# Designing a minibinder against a Bacillus sigma-70 region 2 protein

The target was an RNA polymerase sigma-70 region 2 domain-containing protein from Bacillus.

Target sequence: MIRVKDIEIVEGLRKQDMLALHTAIDRYGDLIYKVVHSVLDTAHSKVLVDECVDDILLIVWYNISSYDEKRGKFRNWLISVAKFKAIDYKRKSNKVYQLQEFQQKIYVEGKNVNLTKYEGILSVNIFWEF

Starting minibinder sequence: MIFKELIQIIFKLFRIYIHFRWTGDEDFDYYIPDELKNLRKVLEEIIKDDPNPEDSKFLEKILENGFDNDEDVHEVIDILVKYLKKIE

This is the structural model for those sequences.
Amino acid sequence: MIRVKDIEIVEGLRKQDMLALHTAIDRYGDLIYKVVHSVLDTAHSKVLVDECVDDILLIVWYNISSYDEKRGKFRNWLISVAKFKAIDYKRKSNKVYQLQEFQQKIYVEGKNVNLTKYEGILSVNIFWEF
Amino acid sequence: MIFKELIQIIFKLFRIYIHFRWTGDEDFDYYIPDELKNLRKVLEEIIKDDPNPEDSKFLEKILENGFDNDEDVHEVIDILVKYLKKIE
């Protein structure tokens, strides 16, 4: 199966083509916001959600090199980025240091143990290696 | 240079667009970051420099009335991204 639209988005992001970012947001913006809101919904201001989304957009733009087509679909990588960043925001906001040893990032670490601790909040599987 | 400021504005508009799309037509002015203070200046410059009369007419509407909905934000983003590629 050829996934021409997503692969074109990824190729454009790697070249820092703003049209590719625009296309990604048109397609996946609601998904990003939904994931962030599901993590931060219960106790967090709209300002904090907006700041988290701002950071996710910067990660997509500046860290697209961490995405590997061989490890999974672009959509699943976006979910992982959004979830990871939202969990980070929730941890900072709650000022609770339990499990703050979460040193491994989704795109670097293949283990799910650290992410599983946060998935109890989201009920979303963030493995993108399918 | 204006190129960097334009990119920053586009990123903020993307976030505002996502916010509007998720929440519907709720109050756009609820939270407007200071980074958008230059938006008026950039739109005025594009109108002055841009040969496309439909884009200029739309941007003049935005300058006068602001954003009514997420489609207005999306259209401004379209125009800004097109302009960015022109000056790139």
């Amino acid at each position: 199966m050829i996934r021409v639209k997503d692969i074109e988005i990824v190729e454009g992001l790697r070249k820092q083509d703003m049209l590719a970012l625009h296309t990604a947001i048109d397609r996946y913006g609601d998904l990003i916001y939904k994931v962030v809101h599901s993590v931060l919904d219960t106790a967090h201001s709209k300002v904090l959600v907006d700041e988290c989304v701002d950071d996710i957009l910067l990660i997509v733009w500046y860290n697209i090199s961490s995405y590997d087509e061989k490890r999974g679909k672009f959509r699943n990588w976006l979910i992982s980025v959004a979830k990871f960043k939202a969990i980070d925001y929730k941890r900072k906001s709650n000022k609770v240091y339990q499990l703050q040893e979460f040193q491994q990032k989704i795109y670097v670490e293949g283990k799910n143990v650290n992410l599983t601790k946060y998935e109890g909040i989201l009920s979303v599987n963030i493995f993108w290696e399918f | 240079m204006i190129f960097k400021e334009l990119i920053q504005i586009i990123f903020k508009l993307f976030r505002i667009y996502i916010h509007f799309r998720w929440t519907g037509d709720e109050d756009f002015d609820y939270y407007i970051p200071d980074e958008l203070k230059n938006l008026r200046k950039v739109l005025e410059e594009i109108i002055k420099d841009d040969p496309n009369p439909e884009d200029s007419k739309f941007l003049e509407k935005i300058l006068e009335n602001g954003f009514d909905n997420d489609e207005d934000v999306h259209e401004v983003i379209d125009i800004l991204v097109k302009y960015l590629k022109k000056i790139e």

All structures and changes in binding described here were computed by a model assessing predicted interfaces, and none was measured.

## The two ends of helix 1

The first candidate carried F3I, near the start of the binder's helix 1, and came out ahead of the starting design in the prediction. Neither phenylalanine nor isoleucine made steady contact with the target there, although the binder's F14 gained packing against target M18. The smaller side chain may have let the helix settle differently, but the contacts gave no direct explanation. This candidate became the parent, the best design so far and the one on which further mutations were made.

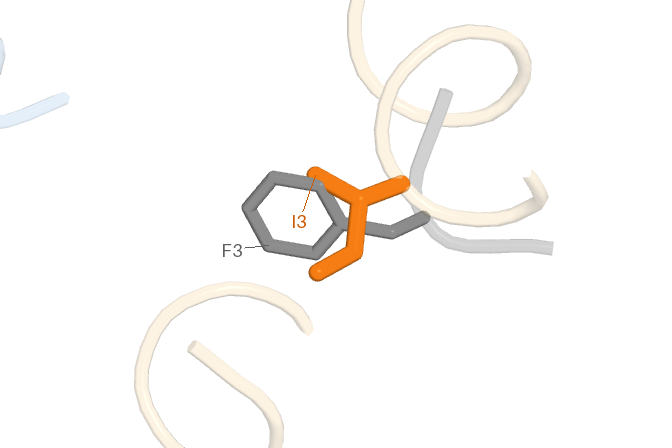
F3I, with no target residue close enough to draw; close-ups show the old side chain in gray, the new one in orange and target residues in blue. Each close-up shows one of several predicted models, with close polar atoms joined by dashes; the description keeps to bonds found in a majority of the models.

W22A, toward the far end of helix 1, was predicted to boost binding. In the parent, the bulky tryptophan only grazed target D30, whereas alanine packed against target Y33. The binder's I18 also reached target V53, while its V81 lost contact with target L19. A small side chain probably allowed this end of the helix to lie more snugly against the target. W22A was carried forward.

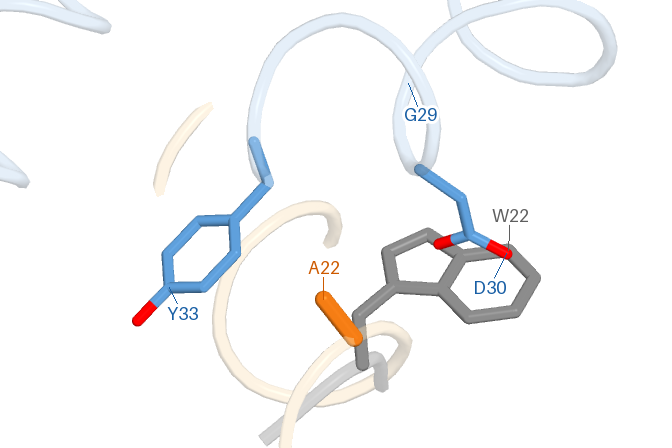
W22A beside target G29, D30 and Y33.

## Helix 4 and the surface around target M18

Y83F, in helix 4, left predicted binding about where it was. The mutation removed a hydroxyl group from a ring that had no steady target contact before or after. Elsewhere, binder Y17 picked up target I25 and binder V81 regained target L19, without evident benefit. The parent was kept.

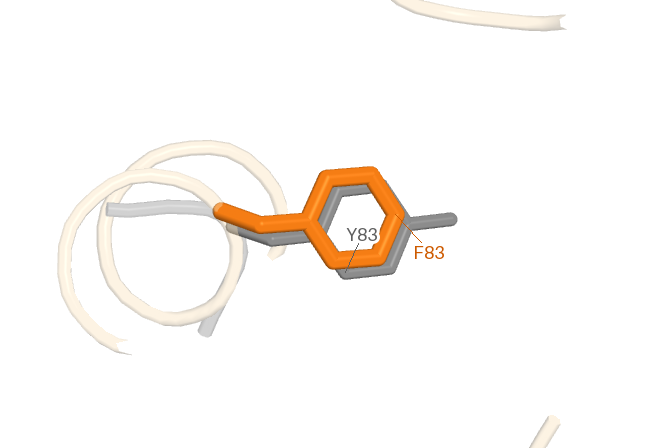
Y83F, with no target residue near enough to be shown.

With F14I, in the middle of helix 1, the candidate came out far behind in the prediction. The parent's phenylalanine lay across target M18, L21, H22 and I25. With isoleucine, the model could not place the binder reliably, so no new contacts could be read. A short, branched side chain presumably could not cover the surface spanned by the flat ring. F14 stayed.

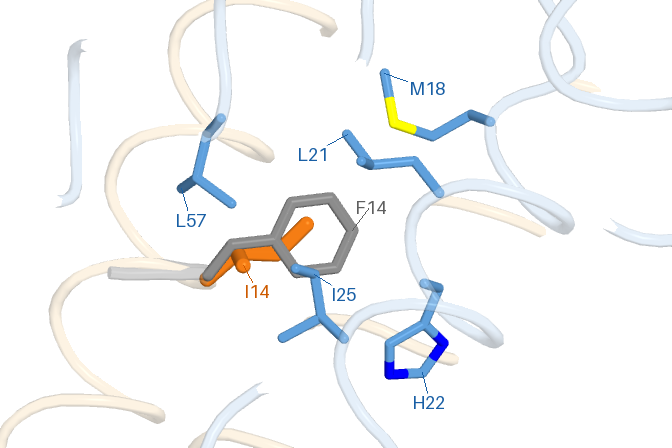
F14I with target M18, L21, H22, I25 and L57.

Three mutations in helix 4, D70K, V81I and L84N, were together predicted to diminish binding. Position 70 had no steady target contact with either charge. The larger I81 extended from target M18 to L19 and H22, but N84 only brushed the M18 that leucine had packed against. The binder's F14 also lost M18, while its R21 gained packing and a salt bridge with target D26. Poorer nonpolar cover for the methionine was a plausible cause, although no mutation could be singled out. None was kept.

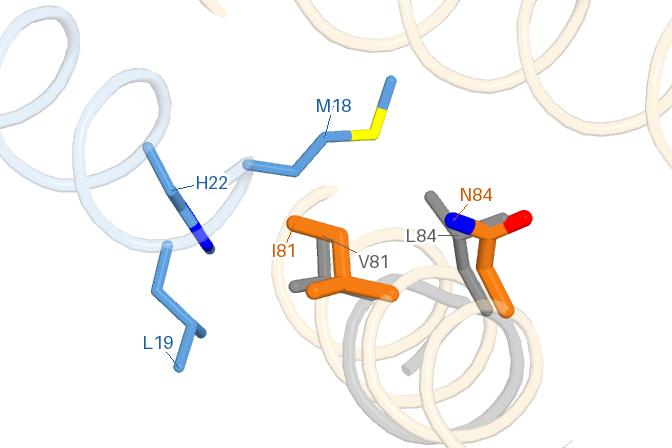
V81I and L84N near target M18, L19 and H22.

## The target-facing side of helix 1

The next candidate combined I7Q, F11I and I18A along helix 1 and fell far behind the parent in the prediction. Q7 still packed on target M18, as isoleucine had. F11 had touched target M18, L21, L57, L58 and W61, and its replacement gave up L21 and L57. The binder's I18 had reached target I25, G29, Y33, V53 and L57, of which alanine retained only Y33.

Other contacts shifted too: binder R15 gained target L57 and binder H19 gained target Y33, while the F14–M18, T23–Y33 and R21–D30 pairings (binder residue first) lost their packing or salt bridge. Shrinking two central hydrophobic residues probably left much of the target's nonpolar surface poorly covered, but their shares of the loss could not be separated. The parent remained in place.

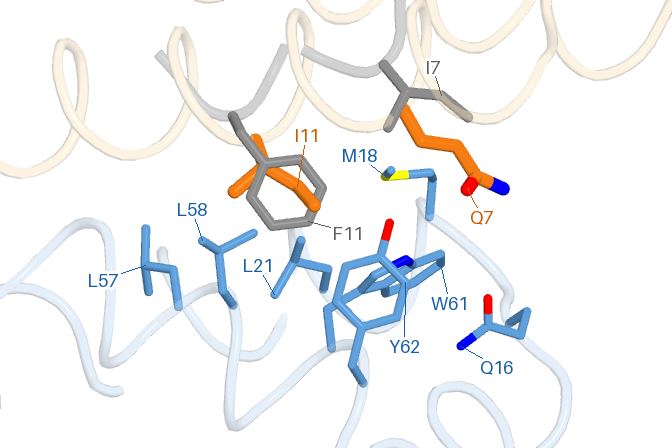
F11I and I7Q with target Q16, M18, L21, L57, L58, W61 and Y62.

R21N, late in helix 1, came out about level in the prediction. Arginine had donated a hydrogen bond to the backbone of target D26 and had both packed against and formed a salt bridge with target D30. The shorter, neutral asparagine made no steady contact. Charged pairs at the edge of an interface often contribute little because water competes for both partners, which may have been the case here. The mutation was not adopted.

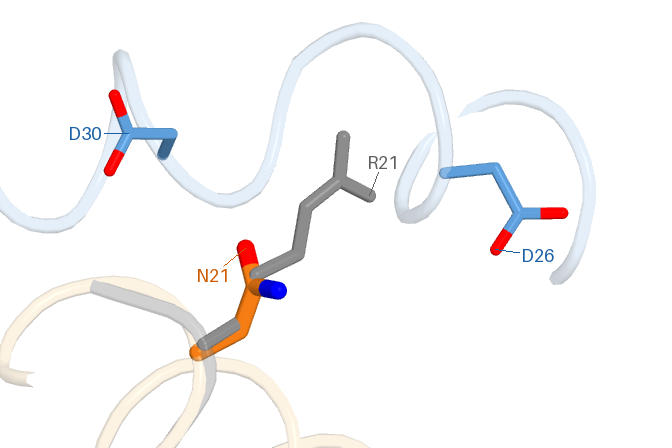
R21N next to target D26 and D30.

I7Q in helix 1, Y30P in a loop and L84Y in helix 4 were jointly predicted to boost binding. Q7 exchanged isoleucine's packing on target M18 for a hydrogen bond to target Y62. P30 gave up the tyrosine's contact with target V47, and Y84 packed on M18 as leucine had. The binder's H19 also gained packing on target D50.

The new hydrogen bond, a broader ring over the methionine or a stiffer loop could each have helped, but none was isolated. I7Q had also been in the earlier triple mutant that fell far behind, which showed how little a combined result says about any one member. All three mutations entered the new parent.

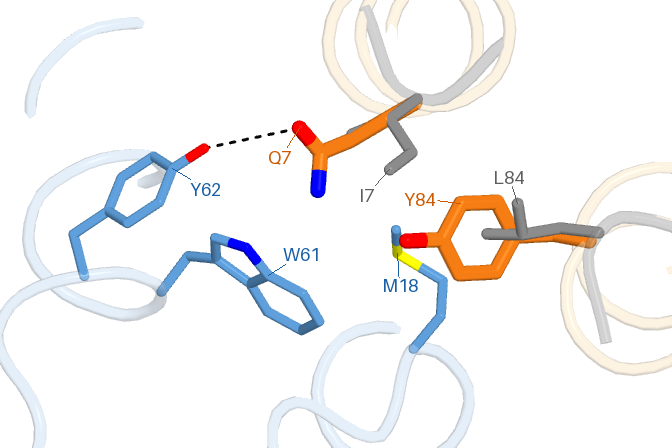
I7Q and L84Y with target M18, W61 and Y62.

The combination of F11I and R21N in helix 1 with V81I in helix 4 was predicted to diminish binding sharply. I11 kept target L21, L57, L58 and W61 but lost M18. N21 barely reached target D30, and I81 added target L19 to its contact with M18. Binder Q7 gained packing on target M18 and W61, and binder R15 on target L57. Meanwhile, binder I18 lost target V53, T23 lost target Y33, and H74 lost its hydrogen bond to target D26.

R21N alone had made little difference on the previous parent, and both candidates containing F11I had fallen far behind. That cast suspicion on the loss of the aromatic ring, though F11I was never tested alone and V81I had also appeared in a losing combination. The candidate was dropped.

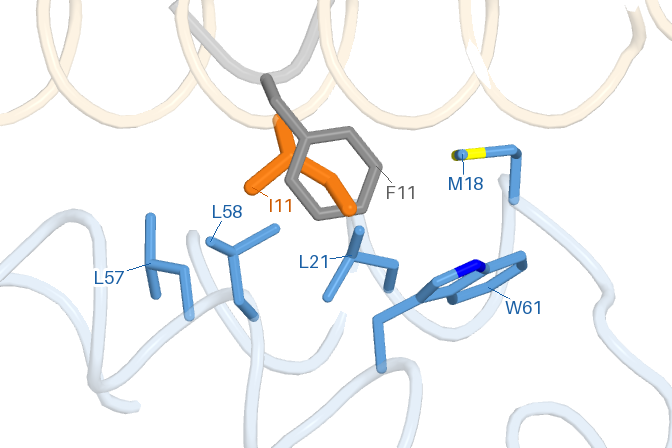
F11I among target M18, L21, L57, L58 and W61.

R21Q made no appreciable difference to predicted binding. Glutamine is longer than asparagine, yet it also failed to hold the arginine's contacts with target D26 and D30. Binder K12 lost its packing on target D54 as well. This second neutral amide supported the inference that the arginine's polar contacts were dispensable. The parent was unchanged.

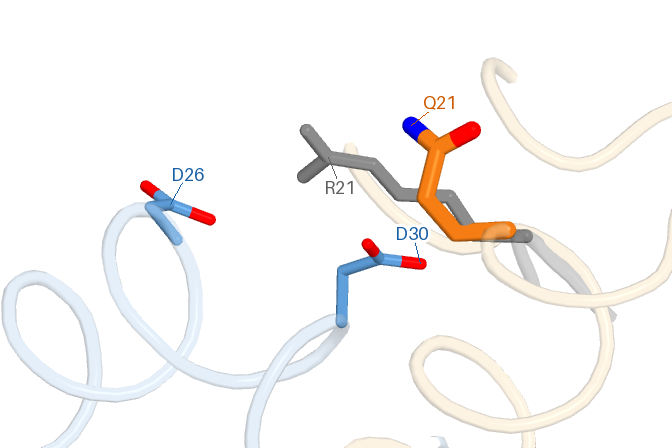
R21Q alongside target D26 and D30.

F14I, now made on the newer parent, came out far behind in the prediction. This time its contacts could be read: isoleucine kept target L21 and I25 and reached L57, but let go of M18 and H22. Binder I18 lost target L57, and Q7 gained target M18. A hydrophobic replacement was evidently not enough, and the ring's breadth, including its reach to M18 and H22, seemed to matter. Phenylalanine was retained.

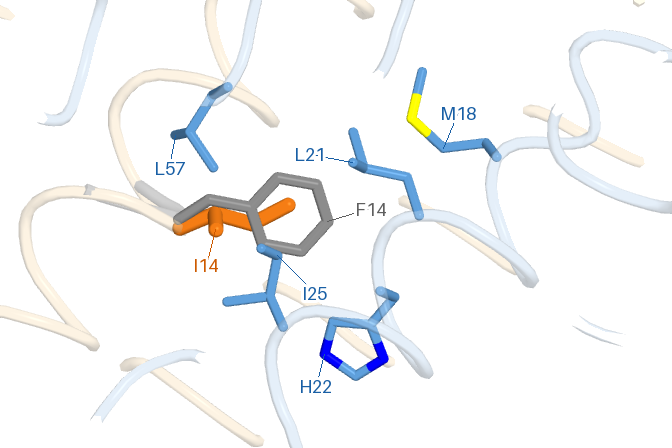
F14I on the newer parent, with target M18, L21, H22, I25 and L57.

## Target H22, Y33 and the surrounding rim

D78L, in helix 4, was predicted to diminish binding. Aspartate had both packed against and hydrogen-bonded to target H22, whereas leucine could only pack. The nearby binder H74 lost its hydrogen bond to target D26, and binder K12 and H19 lost packing on target D54 and D50, respectively. Binder R21 did gain a salt bridge with D26. A nonpolar side chain may have disturbed this polar corner of the interface, and the parent kept D78.

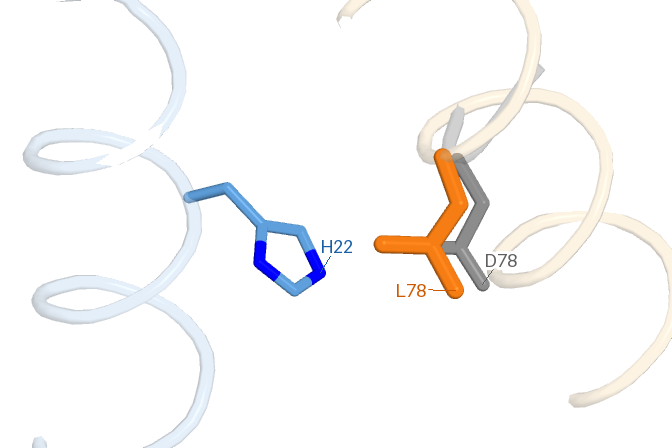
D78L against target H22.

A22K put the candidate far behind in the prediction. Lysine retained the alanine's packing on target Y33 and added packing on target D30, but formed no salt bridge with it. Binder K12, I18 and H19 lost packing on target D54, V53 and D50, respectively, while Q7 gained target M18. Since alanine had also outperformed tryptophan, the simplest inference was that this position had little room for a large side chain. Repulsion from nearby target K34 might have added to the cost. A22 stayed.

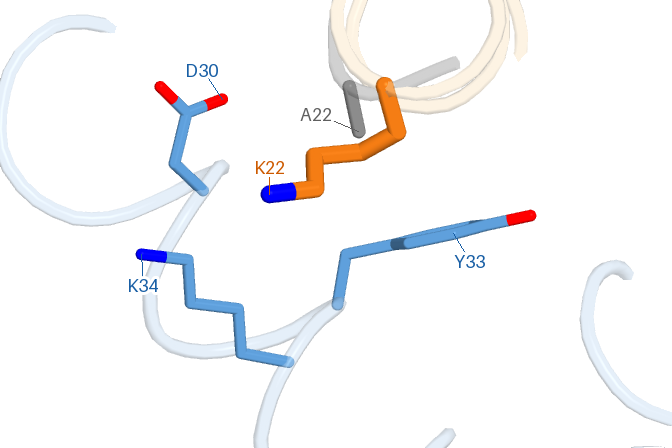
A22K with target D30, Y33 and K34.

Predicted binding hardly moved with P51K, in a binder loop. Neither residue made steady contact with the target, so the added charge had no partner there. Binder R21 lost its hydrogen bond to the backbone of target D26, consistent with that bond mattering little. The mutation was not carried forward.

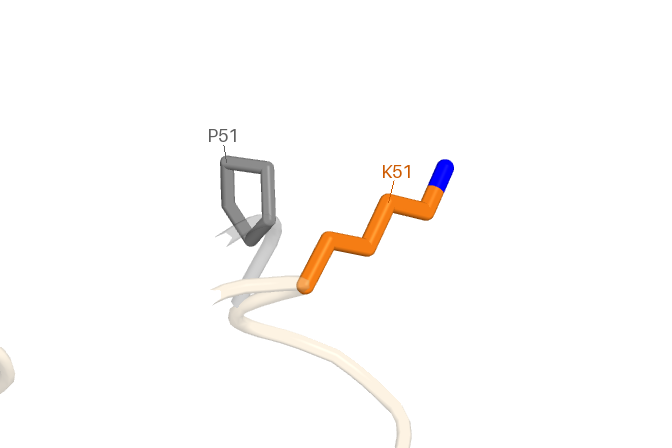
P51K, with no target residue within drawing distance.

H19D, in helix 1, finished roughly even with the parent in the prediction. Histidine had packed on and hydrogen-bonded to target D50, while aspartate instead formed a salt bridge with target K46. Binder I18 lost contact with target V53 and L57. One polar partner appeared to substitute for another without net gain, and H19 was kept.

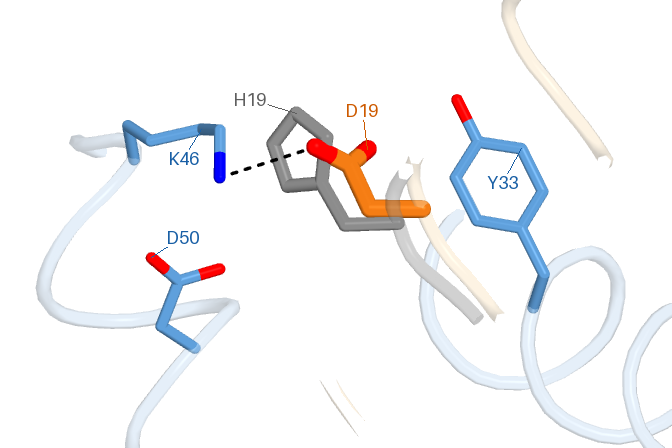
H19D near target Y33, K46 and D50.

For D78H, the prediction was essentially unchanged. Histidine made only glancing contact with target H22 and did not reproduce the aspartate's hydrogen bond. Loss of that bond alone was therefore unlikely to explain the leucine result. Histidine was polar and left the bond between binder H74 and target D26 intact, either of which could have made the difference. The parent stood.

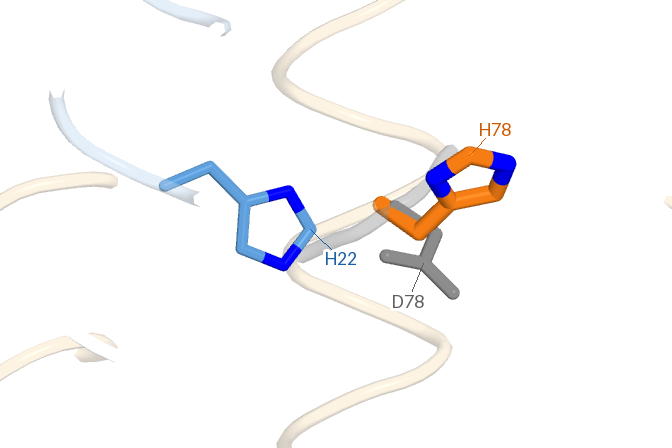
D78H beside target H22.

H19K came out neither ahead nor behind in the prediction. Lysine formed a salt bridge with target D50 and packed on target Y33, replacing the histidine's hydrogen bond and packing with D50. Binder D27 gained a salt bridge with target K46, and binder I18 lost target V53. With both K46 and D50 in reach, position 19 seemed able to accommodate either charge without profiting from it. The mutation was not adopted.

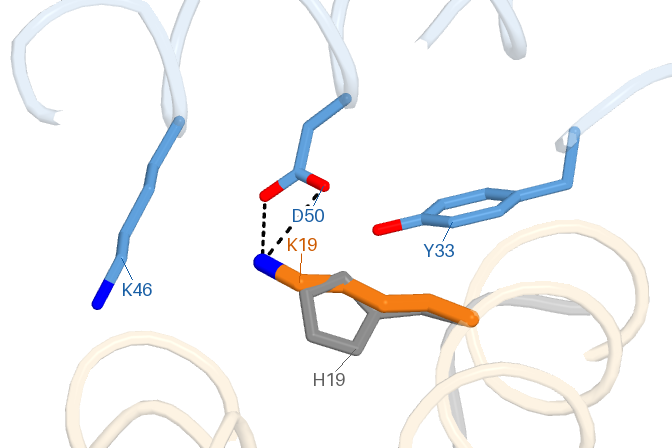
H19K with target Y33, K46 and D50.

## The interface as a whole

The best design overall carried F3I, I7Q, W22A, Y30P and L84Y. It came out far ahead of the starting design in the prediction, and its interface was modelled with confidence.

Final minibinder sequence: MIIKELQQIIFKLFRIYIHFRATGDEDFDPYIPDELKNLRKVLEEIIKDDPNPEDSKFLEKILENGFDNDEDVHEVIDILVKYYKKIE

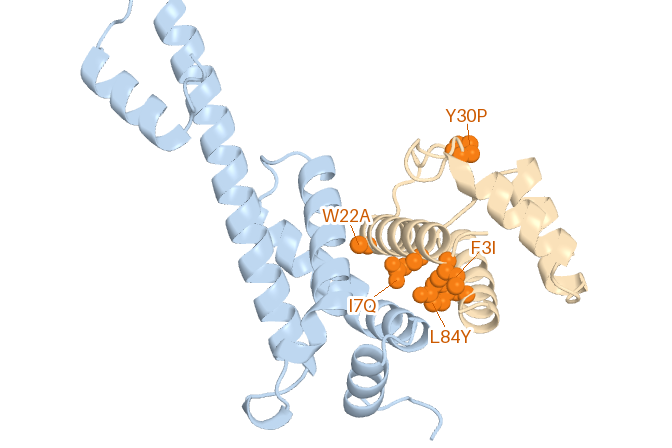
The whole final complex, with the target in pale blue, the binder in pale orange and side chains that differ from the start as orange spheres.

The predictions favored a binder whose helix 1 laid broad hydrophobic side chains over the target's nonpolar surface. The clearest preference was for phenylalanine at binder position 14, covering target M18, L21, H22 and I25. F11, against target L57, L58 and W61, and I18, against target I25, G29 and Y33, also looked worth preserving, although they were changed only in combinations. Position 22 was best kept small beside target Y33.

Around that core, the favored design covered target M18 with binder I10, V81 and Y84 and offered Q7 as a hydrogen-bond partner for target Y62. A polar residue suited position 78, near target H22 and the bond between binder H74 and target D26. Binder K12 and R15 formed salt bridges in the target's acidic D50 and D54 patch, and binder K85 paired with target D17, but these were never varied. Positions 19 and 21 accepted the polar replacements tried, and extra salt bridges offered no dependable gain.

The predictions argued against shrinking the central hydrophobic residues, placing tryptophan or lysine at position 22, and putting leucine at position 78.